User: The target is a CheY-like response regulator receiver protein from Sulfurimonadaceae.
Target sequence: MTENNIKISSSRLKDISFGMRVLLVEDDPIIQQQLKVFLLRFFAHIDTANNGVEALKLYEKNKYDLIVTDLSMPQMGGIELSIHVKEMDTDQYIIVVSAHFESDKLIDLLNIGVGGFIIKPVDFTLVIKQLTKICQVISNRNELKYLNKILENTNKELQESNIQYQSALNESMNLKKQL
Starting binder sequence, the first template: MTLEEKIQALMDIVWLAKQLGADDEELEGQVKFVIEKIRELIEENDKEEVVRLVKEAMAERDGYPESLQDFVKSL

Structure prediction before any mutation:
């Protein structure tokens, strides 16, 4: 992998991903550090967890744009973690990392609705491409949520203003009747 | 993970940090982390096998920091 290929591929991801929060779930300290060093180039906010139980505790207290999780971990693995997370928020983006995917595990992950897969050993050029696609979808959804919030508040303000206007109009009409 | 896979992951930490724009202080922190882990692997495994795998991984890429290159040469 050449230096130029990684730099060119990474610039768009940096632009999209700034400000997103990531939960990284990996029990192997070497792989956790490898993924963390990589992810810190694109994401300003990374929390780490060493298994699914620790990850779920963090998830219950915090909001994350993306979860990156290994499948095989002590106490709670990535499939079970993904099920719990999707029960809380069906729209949560999850990327799964594994050395290999057996067909039954692939079916489980598809039914859960995870957003992507990374196969070990990690090809970081491919991961940049995958993350760019996912982060663009996350960014678009976050922007739509923000715009919808603004529209709801504006509509509420207009409804309140209309009620006030109708009350004033009715009062004015009653005064005119008394001459 | 196999020993070879562990060593490749360790070398990736430093190489990715440099390729993705880590400053000198962060890069040297990653070099220290990786050196410590290689020393641990030497204690836990056959030293000659670990050294061979580290040298092979370094030879596959250009651009490792001089501090890591010097360590590997000292093995």
């Amino acid at each position: 992998m050449t230096e130029n290929n990684i730099k060119i591929s990474s610039s768009r991801l940096k632009d999209i991903s700034f400000g997103m929060r990531v939960l990284l779930v990996e029990d192997d300290p070497i792989i956790q550090q490898q993924l963390k060093v990589f992810l810190l180039r694109f994401f300003a906010h990374i929390d780490t967890a060493n298994n699914g139980v620790e990850a779920l505790k963090l998830y219950e207290k915090n909001k994350y744009d993306l979860i990156v999780t290994d499948l095989s971990m002590p106490q709670m693995g990535g499939i079970e973690l993904s099920i719990h997370v999707k029960e809380m928020d069906t729209d949560q983006y999850i990327i799964v990392v594994s050395a290999h995917f057996e067909s039954d595990k692939l079916i489980d992950l598809l039914n859960i609705g995870v957003g992507g897969f990374i196969i070990k050993p990690v090809d970081f050029t491919l991961v940049i491409k995958q993350l760019t696609k996912i982060c663009q979808v996350i960014s678009n959804r976050n922007e739509l949520k923000y715009l919808n919030k603004i529209l709801e508040n504006t509509n509420k303000e207009l409804q309140e203003s209309n009620i006030q206007y109708q009350s004033a109009l009715n009062e004015s009409m009653n005064l005119k009747k008394q001459l | 993970m196999t020993l070879e896979e562990k060593i490749q992951a360790l070398m990736d930490i430093v190489w990715l940090a440099k390729q993705l724009g880590a400053d000198d202080e962060e890069l040297e922190g990653q070099v220290k982390f990786v050196i410590e882990k290689i020393r641990e692997l030497i204690e836990e495994n056959d030293k000659e096998e670990v050294v061979r795998l580290v040298k092979e991984a370094m030879a596959e890429r250009d651009g490792y920091p001089e501090s890591l290159q010097d360590f590997v040469k000292s093995l």
Structures and effects alike are computed: each effect is an interface score from a structure prediction model, with no experiment behind it. The first candidate joins two swaps, A17L in the binder's helix 1 and E26D in its helix 2. How does it compare with the template?

Expert: A17L + E26D is predicted to bind more weakly, so the template stays. In the template, A17 makes only slight contact with the target's V37, while E26 forms a salt bridge with the target's R41. The candidate's pose is too uncertain to show new contacts. Aspartate keeps the negative charge but is shorter, which may suit R41 less well; the larger leucine could also matter, and the pair can't be separated.

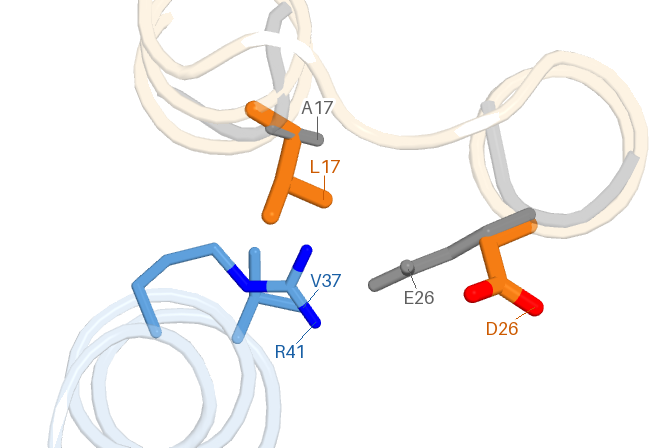
A17L and E26D in close-up, with the old side chains gray, the new ones orange, and the target's V37 and R41 blue. Each close-up shows one of several predicted models, with close polar atoms joined by dashes; the description keeps to bonds found in a majority of the models.

User: What about D12S + L20T, both in helix 1?

Expert: This candidate is computed to be unfavorable, and the template is kept. D12 hydrogen-bonds to the target's Q34 and rests against it. L20 lies against the target's I6, F38 and R41. Neither replacement has a reliably placed set of contacts. Threonine is smaller and more polar than leucine, so a likely loss is greasy contact with I6 and F38, though D12S may contribute too.

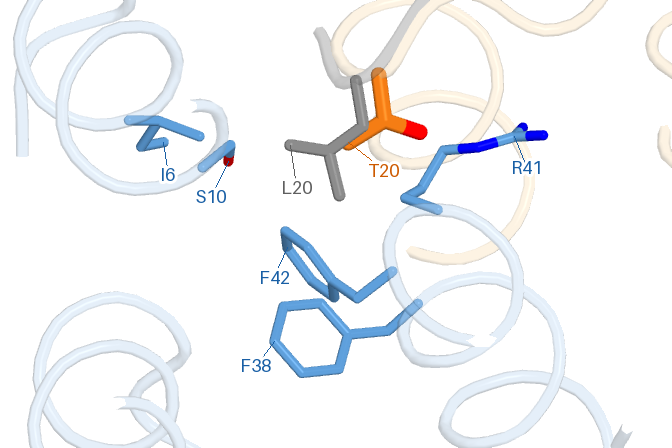
L20T beside the target's I6, S10, F38, R41 and F42.

User: Now A9I + L20E, again in helix 1. Could a negative charge at 20 make use of R41?

Expert: The swaps are expected to give a weaker binder, and the template holds. A9 only grazes the target's I30 and Q34, whereas L20 has the broader contact with I6, F38 and R41. The model doesn't settle on a pose, so no new salt bridge to R41 can be claimed. A plausible reason for the loss is that glutamate puts a charge beside the nonpolar I6 and F38. The effect of A9I alone remains unknown.

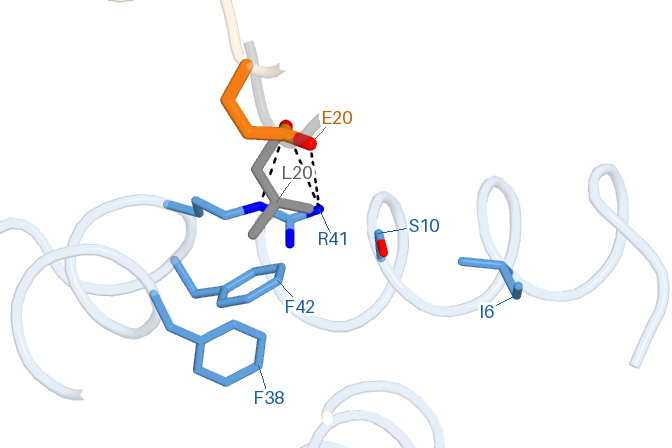
L20E beside the target's I6, S10, F38, R41 and F42.

User: Next is L10V + W15Y + G21Q: two swaps in helix 1 and one in the loop after it.

Expert: It is predicted to bind more weakly than the template, which carries on unchanged. L10 packs against the target's I30, W15 covers the target's M1 and I6, and G21 has a marginal contact with R41. The candidate's own contacts can't be read with confidence. Valine and tyrosine are both smaller than the residues they replace, so reduced nonpolar coverage is a reasonable inference, but three swaps share the result.

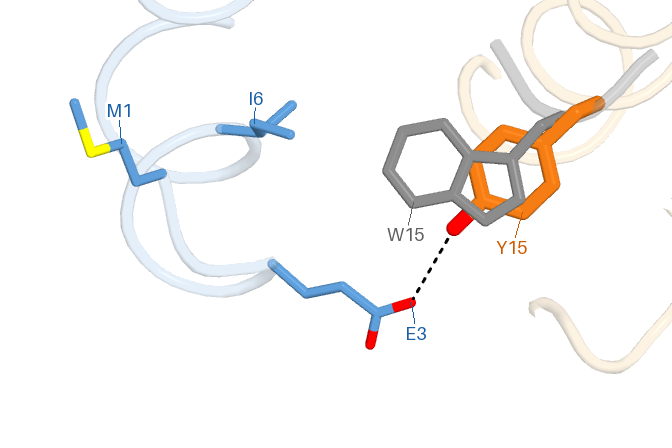
W15Y beside the target's M1, E3 and I6.

User: And D12L + L20Y? Both positions have come up before, with different side chains.

Expert: This pair, too, is computed to be unfavorable, leaving the template in place. D12 gives up a side chain that hydrogen-bonds to the target's Q34, and leucine has no polar group to replace it. At 20, tyrosine is aromatic but bulkier than leucine and carries a hydroxyl, so it may fit poorly near I6, F38 and R41. With no dependable pose, those remain possibilities, not a diagnosis.

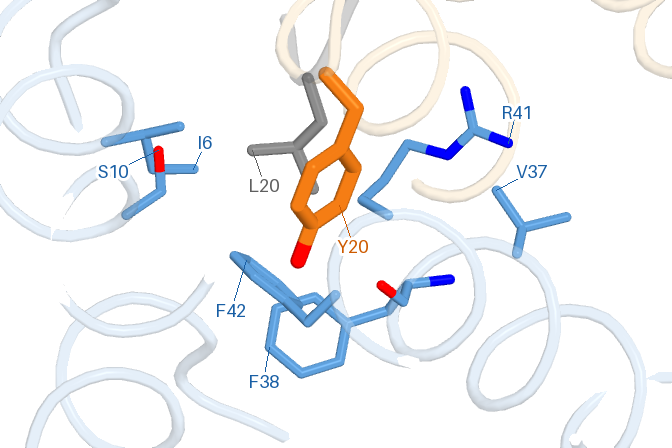
L20Y beside the target's I6, S10, V37, F38, R41 and F42.

User: Then K6R + Q19I, both in helix 1.

Expert: K6R + Q19I is expected to be a far stronger binder, and both swaps enter the template. K6 barely reaches the target's I30; R6 instead forms a salt bridge with the target's D28. Q19 lies against the target's E3, and I19 touches both E3 and I6. The opposite charges of R6 and D28, together with more nonpolar contact at 19, probably help, but the two contributions aren't isolated.

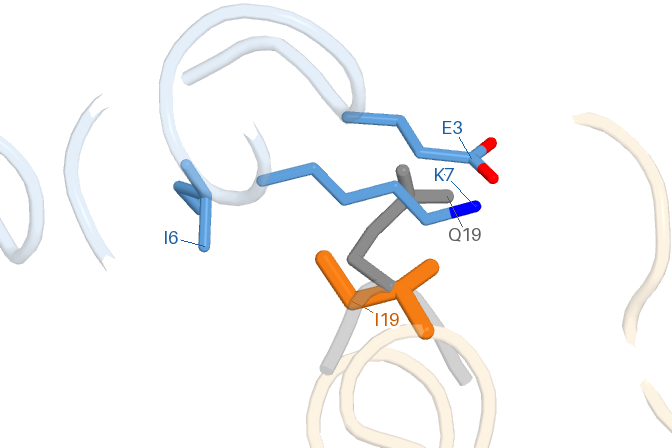
Q19I beside the target's E3, I6 and K7.

User: On that new template, how does A9Y + I13R + R61K do? The first two are in helix 1, the third in a loop.

Expert: It is predicted to bind far more weakly, so R6 and I19 stay in a template without these three swaps. A9 has light contact with the target's I30, I31 and Q34; I13 packs along Q33 and Q34; R61 just reaches M1. None of the replacements is confidently placed. A bulky tyrosine at a small position and a charged arginine in place of a nonpolar isoleucine could each disturb the helix's fit.

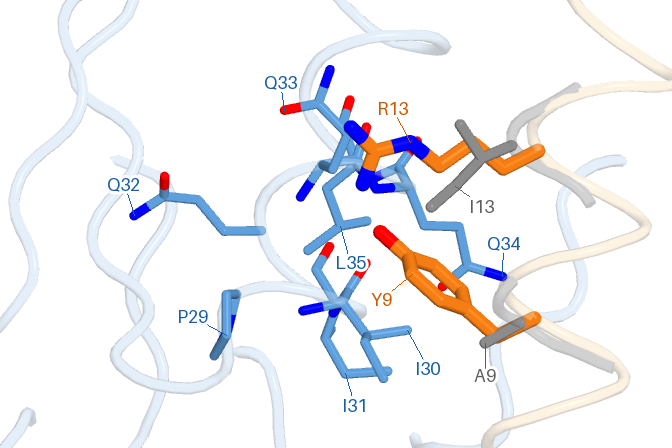
I13R and A9Y beside the target's P29, I30, I31, Q32, Q33, Q34 and L35.

User: Consider G63E + Q69R, with 63 in a loop and 69 in helix 4.

Expert: The candidate is computed to be favorable, and both swaps are carried forward. G63 has no steady contact with the target, but E63 forms a salt bridge with the target's K7 and packs against E3. It also sits near E3's like charge, a possible cost. Around it, W15 gains a hydrogen bond to E3, as does the backbone of D62, whose own negative charge is close to E3 as well. The K7 pairing is a likely benefit. R69 touches nothing steadily, so its share is unclear.

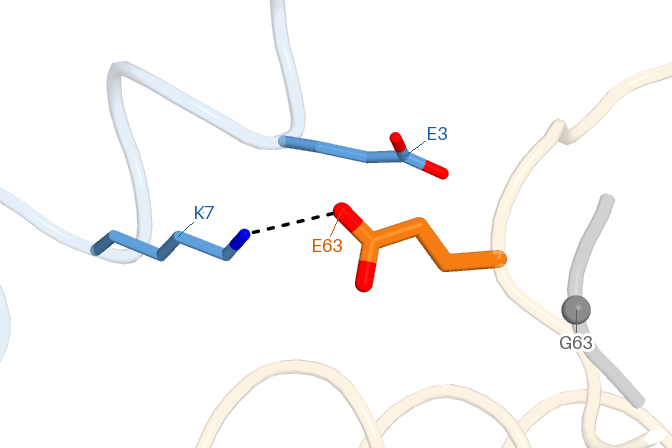
G63E beside the target's E3 and K7.

User: Does I19V + D62G, one swap in helix 1 and one in the loop, improve on that?

Expert: No, it is expected to be a weaker binder, and the template keeps I19 and D62. I19 packs on the target's I6 and K7; V19 shifts to E3 and I6. G62 loses D62's backbone hydrogen bond to E3, though the nearby like charge goes too. W15 also loses its hydrogen bond to E3, and E63 its contacts with E3 and K7. L20 picks up I6, which evidently doesn't compensate. Glycine's flexibility may loosen the loop, but V19 changes at the same time.

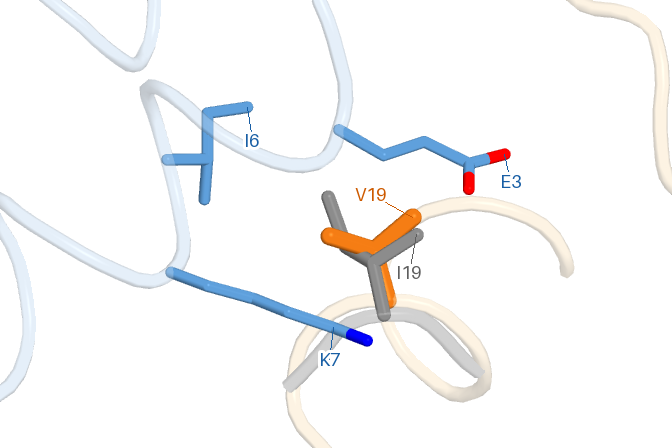
I19V beside the target's E3, I6 and K7.

User: Try I19V with Q8E instead, both in helix 1.

Expert: That pair is also predicted to bind more weakly, and the template remains as it was. Position 8 has no steady target contact before or after. V19 leaves I6 and K7 for E3, while the hydrogen bonds to E3 from W15 and from D62's backbone disappear. L20 gains I6. Valine is slightly smaller than isoleucine, which could reduce coverage, but the contacts don't show whether V19 or E8 drives the wider changes.

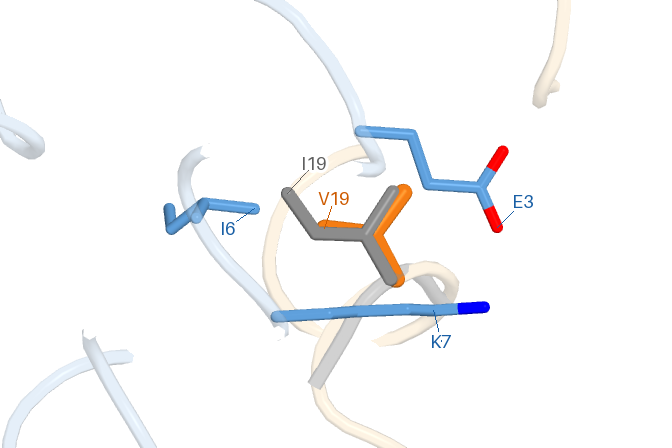
I19V, from the candidate that also carries Q8E, beside the target's E3, I6 and K7.

User: Moving to helix 2, what does E26A + Q30L do?

Expert: The pair is computed to be strongly unfavorable, so neither swap is kept. E26 makes the salt bridge with the target's R41, while Q30 hydrogen-bonds to the target's Q33 and packs on V37. Alanine has no charge to offer R41, and leucine can't hydrogen-bond through its side chain. Losing both polar partnerships is a likely reason, although the candidate's pose is too uncertain to confirm it.

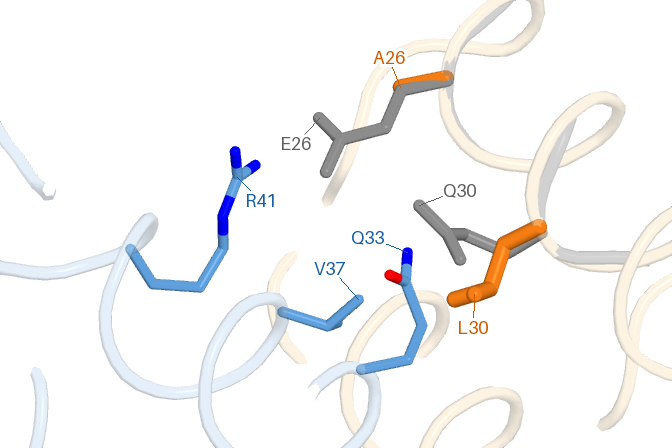
Q30L and E26A beside the target's Q33, V37 and R41.

User: Back in helix 1, R6E + A9V reverses a charge and enlarges a small residue.

Expert: It is expected to be a far weaker binder, and the template keeps R6 and A9. R6's salt bridge with the target's D28 vanishes, and E6 rests on I30 instead. V9 actually gains contact with I30, I31 and Q34, plus a hydrogen bond from its backbone to Q34. Yet D12 loses its own contacts with Q34. Replacing an attractive charge near D28 with a negative one probably hurts, but A9V may be part of the problem.

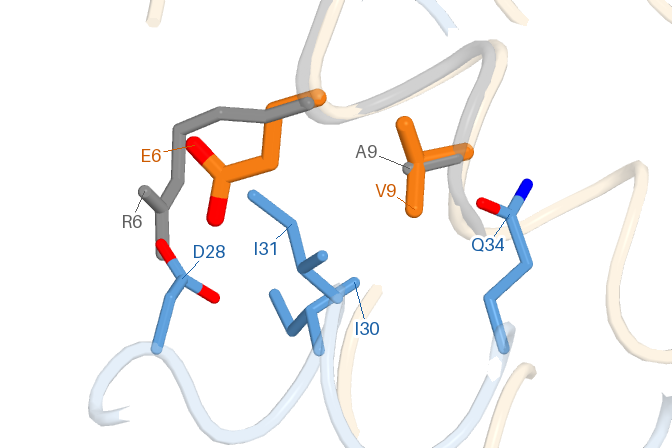
A9V and R6E beside the target's D28, I30, I31 and Q34.

User: How about L20I + E26L? Leucine to isoleucine looks mild.

Expert: Together the swaps are predicted to bind far more weakly, so L20 and E26 remain. L20 packs on the target's F38, R41 and F42; I20 keeps only R41, gaining a backbone hydrogen bond to it. L26 has no steady contact, so the salt bridge with R41 is gone. D62's backbone bond to E3 is lost as well. The missing charge at 26 is a likely cost, and isoleucine's different shape may add to it.

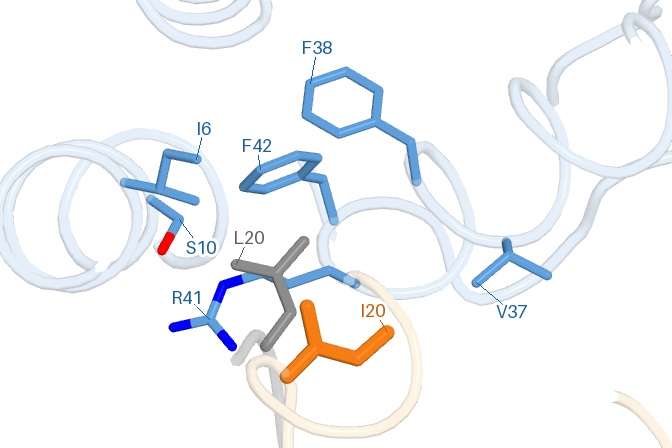
L20I beside the target's I6, S10, V37, F38, R41 and F42.

User: And R6V + D12T + Q30F, two swaps in helix 1 and one in helix 2?

Expert: That candidate is computed to be highly unfavorable, and the template is unchanged. It replaces three residues with polar roles: R6 paired with the target's D28, D12 bonded to Q34, and Q30 bonded to Q33 while packing on V37. Valine and phenylalanine can't supply such side-chain interactions, and threonine lacks aspartate's charge. That fits the drop, but no reliable new pose shows which swap matters most.

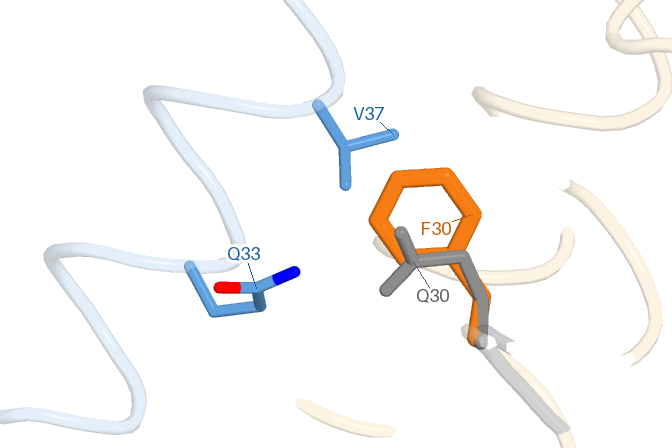
Q30F beside the target's Q33 and V37.

User: I19V returns, now with F33Y + K37H in helix 2. What happens in this company?

Expert: Here the combination is expected to be a stronger binder, and all three swaps join the template. V19 packs on the target's E3 and K7, where I19 met I6 and K7. Y33 stays against Q33, as F33 did. H37 reaches I30, which K37 didn't touch steadily, and R6 now packs there too. Extra contact around I30 may explain the gain, but V19, Y33 and H37 aren't tested separately.

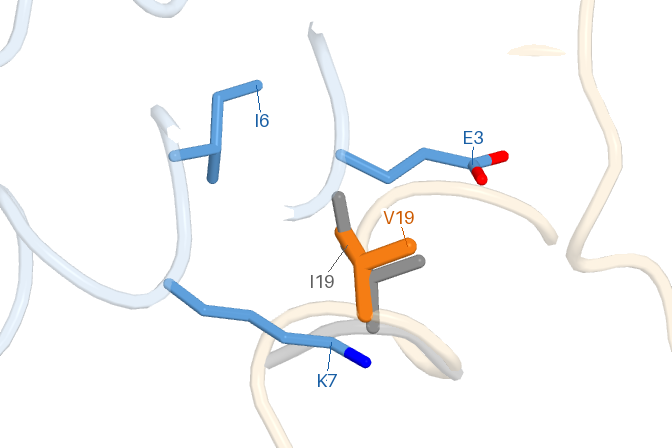
I19V, from the candidate that also carries F33Y and K37H, beside the target's E3, I6 and K7.

User: Which design is the overall best, and what is its sequence?

Expert: It is this last template, predicted to bind far more tightly than the starting design, with a confidently modelled interface. Relative to the start it carries K6R, Q19V, F33Y, K37H, G63E and Q69R.
Final binder sequence: MTLEERIQALMDIVWLAKVLGADDEELEGQVKYVIEHIRELIEENDKEEVVRLVKEAMAERDEYPESLRDFVKSL

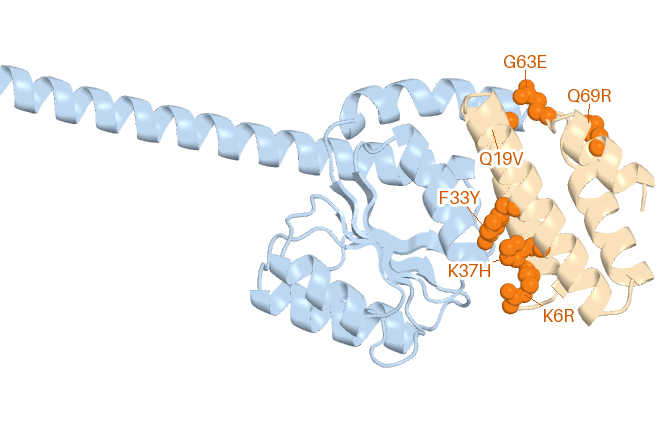
The whole final complex, with the target pale blue, the binder pale orange, and side chains that differ from the start as orange spheres.

User: What, then, does this target want from a binder?

Expert: The predictions favor a nonpolar helix 1 edged with well-placed polar and charged residues. Leucine at 20 suits the surface around F38, R41 and F42: threonine, glutamate, tyrosine and isoleucine all appear in weaker candidates, though never alone. Keep L10, I13 and W15 for their nonpolar contact, and a small alanine at 9, with the same caution about combined swaps.

For charge, the predictions favor arginine at 6 facing D28, glutamate at 26 facing R41, and glutamate at 63 facing K7. Aspartate at 12 and glutamine at 30 serve Q34 and Q33; every replacement tried at either position belongs to a losing combination. Near E3, the backbone contact at D62 seems worth preserving, despite the like charges nearby.

Position 19 depends on context: isoleucine and valine each occur in a improved design, but valine also occurs in two weaker ones. Tyrosine at 33 and histidine at 37 are promising only as part of their winning set. Avoid removing the charges at 6 and 26, placing charge at 13 or 20, or crowding position 9. More contact alone isn't enough, as A9V shows within its pair.